Student: The target is the copper chaperone CopZ from Clostridia: MANCCGGNNLENITLKVEGMACEHCKKAIEKELNNLDGVDKAEVELSKGQVDVSFNPDRVTKEDLVNAITEAGYQVR

The starting antibody Fv is: VH: QVQLQESGPGLVKPSETLSVTCTVSGGPVLTFSSSLGWIRQPPGKGLEWIGSINSYRITHYNPSLKSRVTISVDTSKNQFSLKLSSVTAADTAVYYCARRQGGLRLKGQSPPNTLLEHWGQGTLVTVSS VL: DIQMTQSPSTLSASVGDSVTITCRASQSILSLLAWYQQKPGKAPKLLIYKASSLQSGVPSRFSGSGSGTEFTLTISSLQPDDFATYYCQQYLSIPRTFGQGTKLEIK

In silico complex, binder last:
């Protein structure tokens, strides 16, 4: 947490994502997610077909994360 | 401001390949987090999403058309194209190209990023024996 | 595929009326729904995205609501320019799918 002010609680979510097979997929998804306001960190784990996201739920929602992954060209399961 | 214009054959014979090209002006055909799409509308009927290609060159096709559809981008001509093979009368439609960008709130944006969406005017393609 | 069902299929109203069009998804689409307006011979025009976000340049008499499986487009104080066909579209999953359309006609 970069700030100690109230209301900046980070949540963690793991999203299962279809179609991630390579480093290009990883870079695309991470770029889309890390550019979102409220996302602290997004990391793709290719071997597990998943994305781990740390985010502030007051600034970005699960649906925004899903939309960003879809815009990168992948589907969330 | 970005503008899209379809150009297509007008008339295609059954079993042949339908090809429509979308020319983009006023900006690059691909930009960060953009998606280029094809949508069709049979006369008097609703809209059907055909497929898309995004700025990462990842394509998605409607499963109902998947084996017949190819979408490609030519950045040197600032164009993207639709090819639909083995056409029948059921493929007669107005074909629209569209470009979508944004709609998610990005870091450092003030005000929040708005969704930008542009459509071509559409081109009628008739499949007739 | 996520099916989108609009109701009613046709709606008759007068200038000045307020109308509501409903769009129902066959499974949850979160709030990833767009509303389009289409006039004869023209391409669809985006009105609303993310269920309730008004597109730039669209009059404030248009509003959207809903999440999950049920969504509404409300047009208050209808103007002559609003008589058109309206489509909802989900963009949660591939393929993107549209509702069948609602034709809004002048009474």
């Amino acid at each position: 947490m970069a700030n100690c002010c109230g209301g900046n609680n980070l949540e963690n979510i793991t999203l299962k994502v279809e179609g991630m097979a390579c480093e290009h997929c990883k870079k695309a998804i991470e770029k889309e997610l890390n550019n979102l306001d409220g996302v602290d960190k997004a990391e793709v784990e290719l071997s597990k077909g998943q994305v781990d996201v740390s985010f502030n739920p007051d600034r970005v929602t699960k649906e925004d994360l899903v939309n960003a992954i879809t815009e990168a060209g992948y589907q969330v399961r | 401001q970005v503008q899209l214009q379809e150009s297509g054959p007008g008339l295609v014979k059954p079993s042949e390949t339908l090809s429509v090209t979308c020319t983009v002006s006023g900006g690059p055909v691909l930009t960060f987090s953009s998606s280029l799409g094809w949508i069709r509308q049979p006369p008097g009927k609703g809209l059907e999403w055909i497929g898309s290609i995004n700025s990462y060159r990842i394509t998605h096709y409607n499963p109902s058309l998947k084996s017949r559809v190819t979408i490609s981008v030519d950045t040197s001509k600032n164009q993207f194209s639709l090819k639909l093979s083995s056409v029948t009368a059921a493929d007669t439609a107005v074909y629209y190209c569209a470009r979508r960008q944004g709609g998610l709130r990005l870091k450092g944006q003030s005000p929040p990023n708005t969704l930008l969406e542009h459509w071509g005017q559409g081109t009628l393609v008739t499949v007739s024996s | 595929d996520i099916q989108m069902t609009q109701s009613p299929s046709t709606l008759s109203a007068s200038v000045g009326d307020s109308v509501t069009i409903t769009c129902r998804a066959s499974q949850s689409i979160l709030s990833l729904l767009a509303w389009y307006q289409q006039k004869p011979g023209k391409a669809p025009k985006l009105l609303i995205y993310k269920a309730s976000s008004l597109q730039s340049g669209v009059p404030s008499r248009f509003s959207g609501s809903g999440s999950g499986t049920e969504f509404t487009l409300t047009i208050s104080s209808l103007q002559p320019d609003d008589f058109a066909t309206y489509y909802c579209q989900q963009y949660l999953s591939i393929p993107r799918t549209f509702g069948q359309g609602t034709k809004l006609e002048i009474k």

Tutor: Every structure and every effect on binding here is computed, a judgement drawn from a modelled interface rather than a measurement.

Student: Numbering sequentially along each chain, with H: for heavy, L: for light and no prefix for the target, what does H:F32Y/L:S93L do?

Tutor: It brings a predicted gain, and both swaps are kept. H:Phe32 lies against Lys31 and Asn35; tyrosine rests on Lys31 and Glu32 and, with its added hydroxyl, hydrogen-bonds to Glu32 and Asn35. L:Leu93, like the serine, only grazes the target around Gln75. Tyrosine seems suited to this polar helix, but neither swap is tested alone.

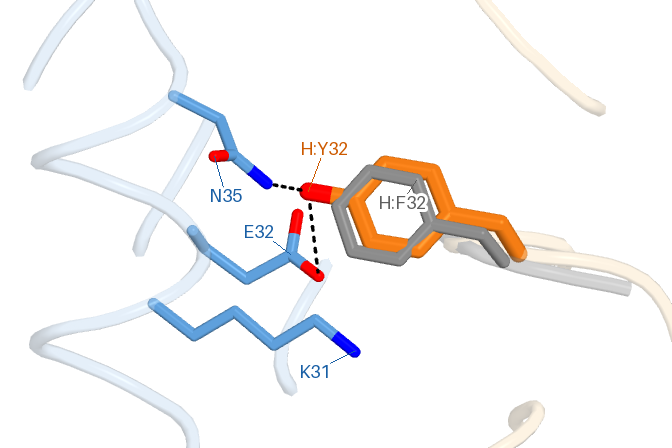
H:F32Y is shown with the old side chain gray, the new one orange, and target residues Lys31, Glu32 and Asn35 blue. Each close-up shows one of several predicted models, with close polar atoms joined by dashes; the text goes by what most predictions agree on, which may be fewer bonds.

Student: What about L:L32F?

Tutor: Predicted binding is about unchanged, so leucine stays. The ring keeps the contacts with Val66 and Asn67 and reaches Glu63, but L:Leu30 loses Val66, perhaps an even trade.

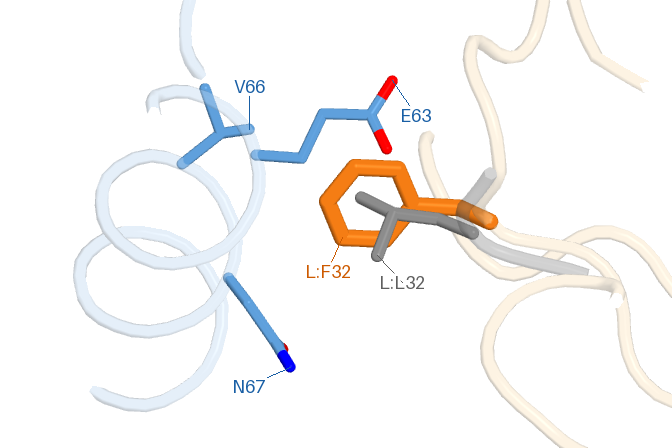
L:L32F is shown with target Glu63, Val66 and Asn67.

Student: And H:H60F/H:L104N?

Tutor: A predicted gain, so both join the best design so far. H:Phe60 gives up histidine's hydrogen bond to the Gly73 backbone and covers both Gly73 and Tyr74. H:Asn104 retains leucine's contacts with Leu36 and Ala68, leaves Asp64, and hydrogen-bonds to Asn67 instead of merely touching it. Either the aromatic contact or the pairing of amides could be responsible.

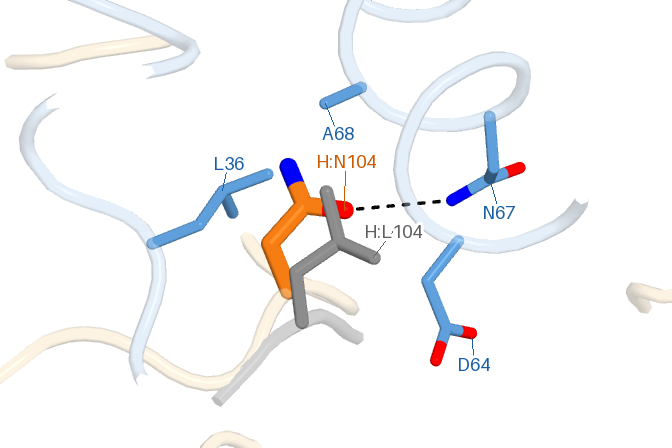
H:L104N is shown with target Leu36, Asp64, Asn67 and Ala68.

Student: How does H:Y56F/L:Y91D fare?

Tutor: It gives a large predicted loss and is dropped. H:Tyr56 lies along Ala28, Lys31 and Glu32, hydrogen-bonding to Glu32 and, through its backbone, to His24. Phenylalanine just brushes Ala28, suggesting that the hydroxyl anchors the ring. However, L:Asp91 replaces a tyrosine that skims Glu71, so charge repulsion might contribute.

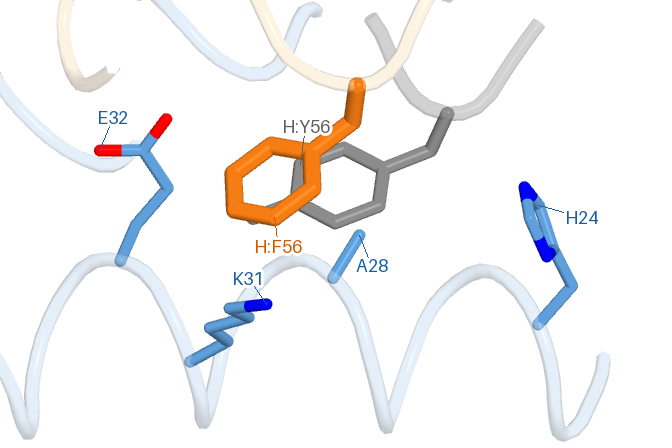
H:Y56F is shown with target His24, Ala28, Lys31 and Glu32.

Student: What comes of H:Y32K/L:S31T?

Tutor: The result is a predicted loss, and neither is kept. H:Lys32 forfeits tyrosine's packing and its bond to Asn35, and puts a positive charge beside Lys31. L:Thr31 touches Glu63 without serine's hydrogen bond. The lysine is the likelier cause, though the trial cannot separate them.

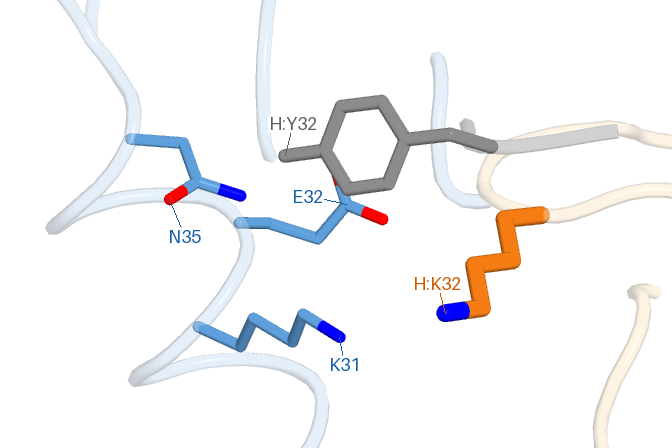
H:Y32K is shown with target Lys31, Glu32 and Asn35.

Student: And L:R96Y?

Tutor: This swap alone causes a large predicted loss, so arginine stays. L:Arg96 hydrogen-bonds to the backbones of Thr70, Gly73 and Tyr74, where a helix gives way to a loop. Tyrosine leans on Thr70 and bonds to Gln75, but its single hydroxyl probably cannot replace arginine's several donors.

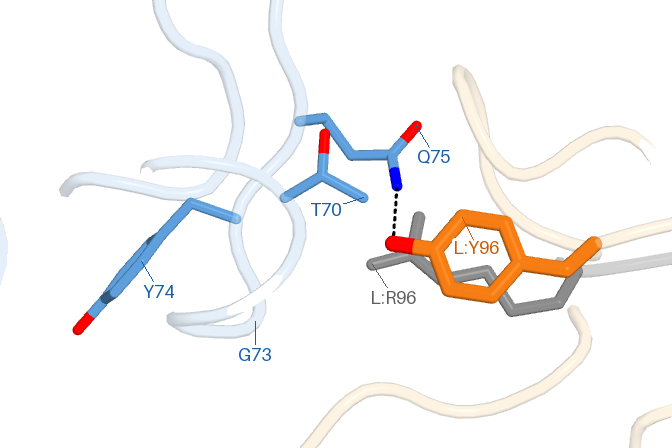
L:R96Y is shown with target Thr70, Gly73, Tyr74 and Gln75.

Student: What does H:Y56I/L:I94L do?

Tutor: A large predicted loss rules the pair out. H:Ile56 settles against His24, Cys25, Ala28 and Tyr74, but cannot offer tyrosine's hydrogen bond to Glu32. L:Leu94 still touches Gln75 while losing its backbone bond there. Nonpolar contact apparently does not make up for the missing bonds.

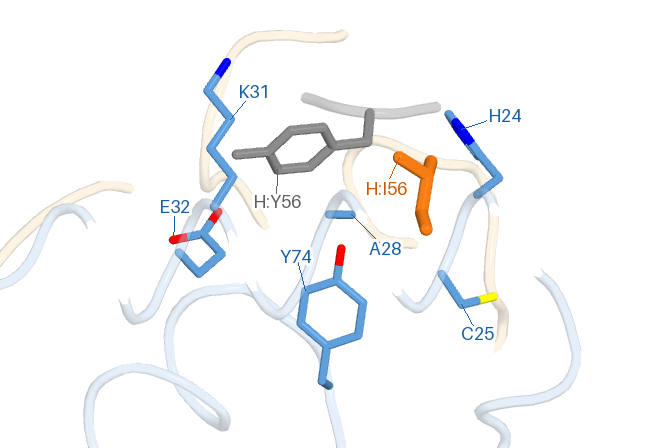
H:Y56I is shown with target His24, Cys25, Ala28, Lys31, Glu32 and Tyr74.

Student: How about H:Y56K/L:L30R?

Tutor: The predicted loss is large, and both are discarded. They remove the tyrosine on the Glu32 helix and the leucine against Val66. The modelled complex is too uncertain to say what the new side chains do.

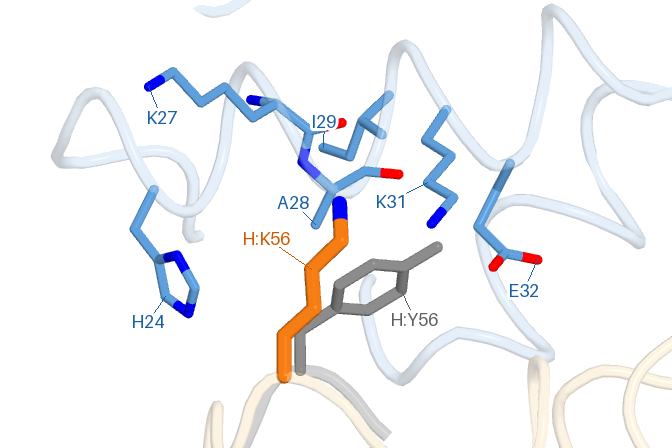
H:Y56K is laid onto the earlier design's pose, with target His24, Lys27, Ala28, Ile29, Lys31 and Glu32.

Student: And H:R105S?

Tutor: It produces a large predicted loss, so arginine remains. Both residues bond backbone to backbone with Asp37, but serine lacks arginine's packing and salt bridge there. H:Tyr32 also lets go of Asn35, so the long, charged side chain may help seat other loops.

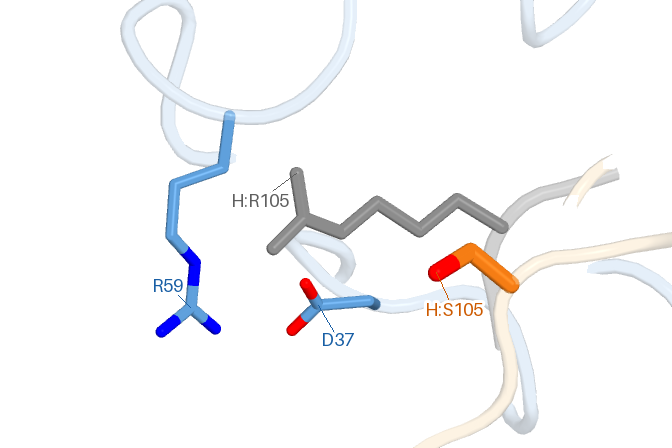
H:R105S is shown with target Asp37 and Arg59.

Student: What happens with H:F60T?

Tutor: A predicted loss leaves phenylalanine in place. The smaller threonine reaches Gly73 but not Tyr74, and H:Asn104 loses its bond to Asn67. This suggests that the ring is useful against that target loop.

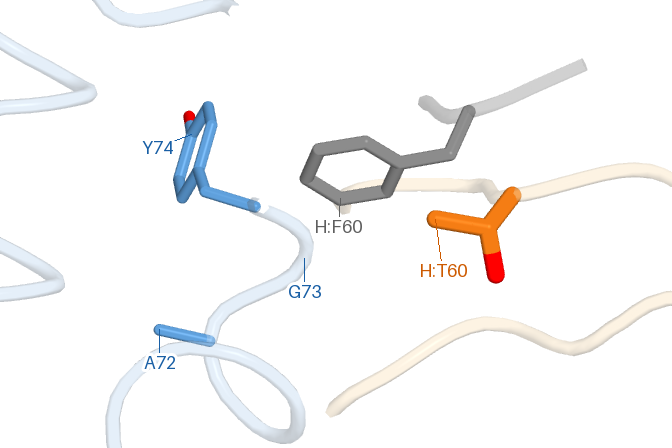
H:F60T is shown with target Ala72, Gly73 and Tyr74.

Student: And with L:S31N?

Tutor: The prediction hardly moves, and serine is retained. Asparagine touches Glu63 without serine's hydrogen bond, while L:Lys50 gains a salt bridge to Asp64. The lost bond may be minor, or compensated.

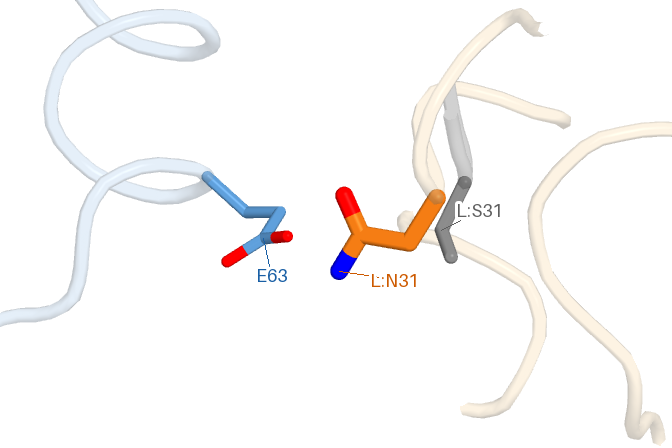
L:S31N is shown with target Glu63.

Student: What about L:Y91K?

Tutor: It yields a predicted gain and enters the best design so far. Direct contacts do not explain it: tyrosine skims Asn67, Thr70 and Glu71, and lysine only Thr70. Elsewhere, H:Arg100 now rests on Glu71 and L:Leu30 on Glu63. Positive charge may suit this acidic neighbourhood, which would also fit the earlier trial containing L:Asp91.

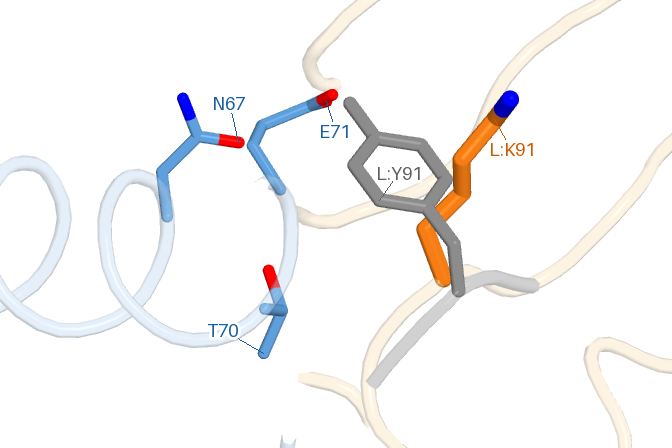
L:Y91K is shown with target Asn67, Thr70 and Glu71.

Student: How does L:L32F do on this background?

Tutor: It comes out about level in predicted binding and is not adopted. Phenylalanine adds Glu63 and Val66 to leucine's contact with Asn67, but L:Leu30 loses those same two. The neighbours seem to compete for one patch.

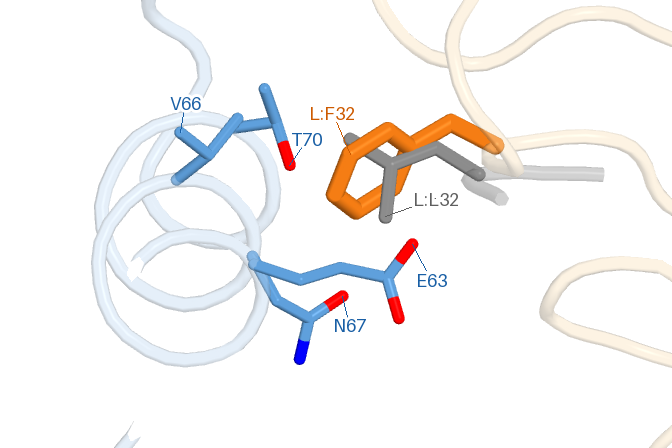
L:L32F is shown with target Glu63, Val66, Asn67 and Thr70.

Student: And H:N54R/H:L106K?

Tutor: The pair suffers a large predicted loss and is set aside. H:Arg54 keeps asparagine's bond to the Ala72 backbone, spreads over Ala72, Gly73 and Tyr74, and bonds to Tyr74. But H:Lys106 loses leucine's close fit on Asn35, and H:Ser33 its bond to Glu32. Either swap could be unsettling the hold on that helix.

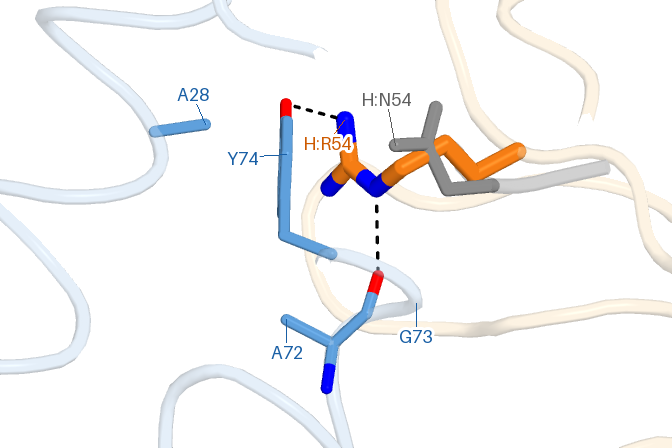
H:N54R is shown with the old binder laid onto the new pose, beside target Ala28, Ala72, Gly73 and Tyr74.

Student: What does H:Y56W/H:R100N give?

Tutor: A large predicted loss, so neither carries forward. Tryptophan covers His24, Lys27, Ala28 and Lys31 but misses tyrosine's bond to Glu32. H:Asn100 scarcely reaches Glu71, where arginine forms a salt bridge. Two target glutamates each lose a partner, and either could matter.

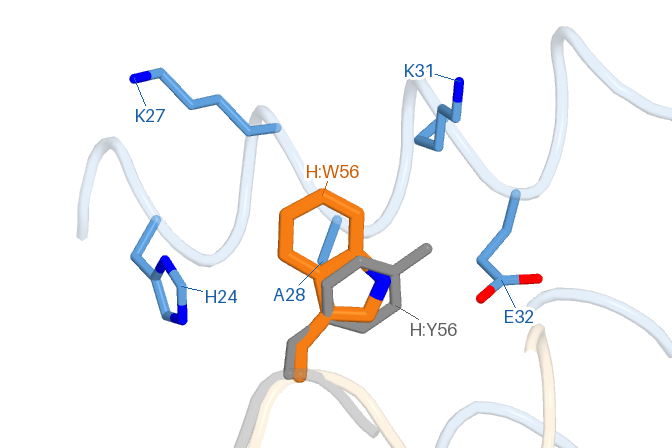
H:Y56W is shown with target His24, Lys27, Ala28, Lys31 and Glu32.

Student: And H:S33T/H:I58L?

Tutor: These bring a predicted loss and are left out. H:Thr33 loses serine's bond to Glu32 and finds no lasting contact. H:Ile58 sits against His24 and Cys25, whereas leucine only brushes Cys25 and Tyr74. The chemistry changes little, so branching probably matters at one or both sites.

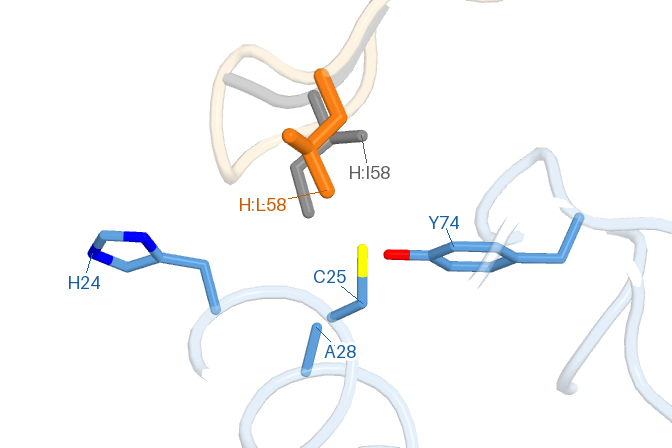
H:I58L is shown with target His24, Cys25, Ala28 and Tyr74.

Student: Which design is best overall?

Tutor: The one carrying H:F32Y/H:H60F/H:L104N/L:Y91K/L:S93L, a large predicted gain over the start, with a confidently modelled interface: VH: QVQLQESGPGLVKPSETLSVTCTVSGGPVLTYSSSLGWIRQPPGKGLEWIGSINSYRITFYNPSLKSRVTISVDTSKNQFSLKLSSVTAADTAVYYCARRQGGNRLKGQSPPNTLLEHWGQGTLVTVSS VL: DIQMTQSPSTLSASVGDSVTITCRASQSILSLLAWYQQKPGKAPKLLIYKASSLQSGVPSRFSGSGSGTEFTLTISSLQPDDFATYYCQQKLLIPRTFGQGTKLEIK

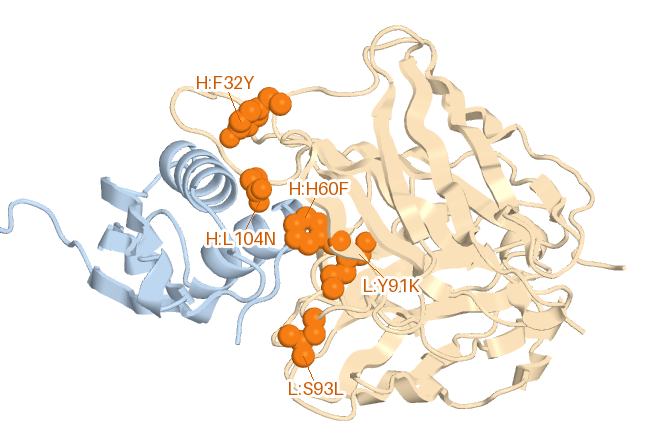
The final complex has the target pale blue, the binder pale orange, and side chains that differ from the start as orange spheres.

Student: What does this target want from a binder?

Tutor: Along the helix bearing Glu32 and Asn35, the predictions favor hydroxyls at H:Tyr32, H:Ser33 and H:Tyr56, flanked by nonpolar H:Ile58 and H:Leu106. From Asn67 to Gln75, they favor hydrogen-bond donors at H:Asn104, H:Asn54 and especially L:Arg96, with a ring at H:Phe60 and packing from L:Ile94. Positive residues appear to suit the acidic spots: H:Arg100 and L:Lys91 around Glu71, and H:Arg105 at Asp37, although only its backbone bond persists in the final model.

They argue against L:R96Y, H:R105S and H:F60T, each tested alone. Paired swaps also caution against replacing H:Tyr56 or placing lysine beside Lys31, and extra bulk at L:Leu32 brings no predicted benefit.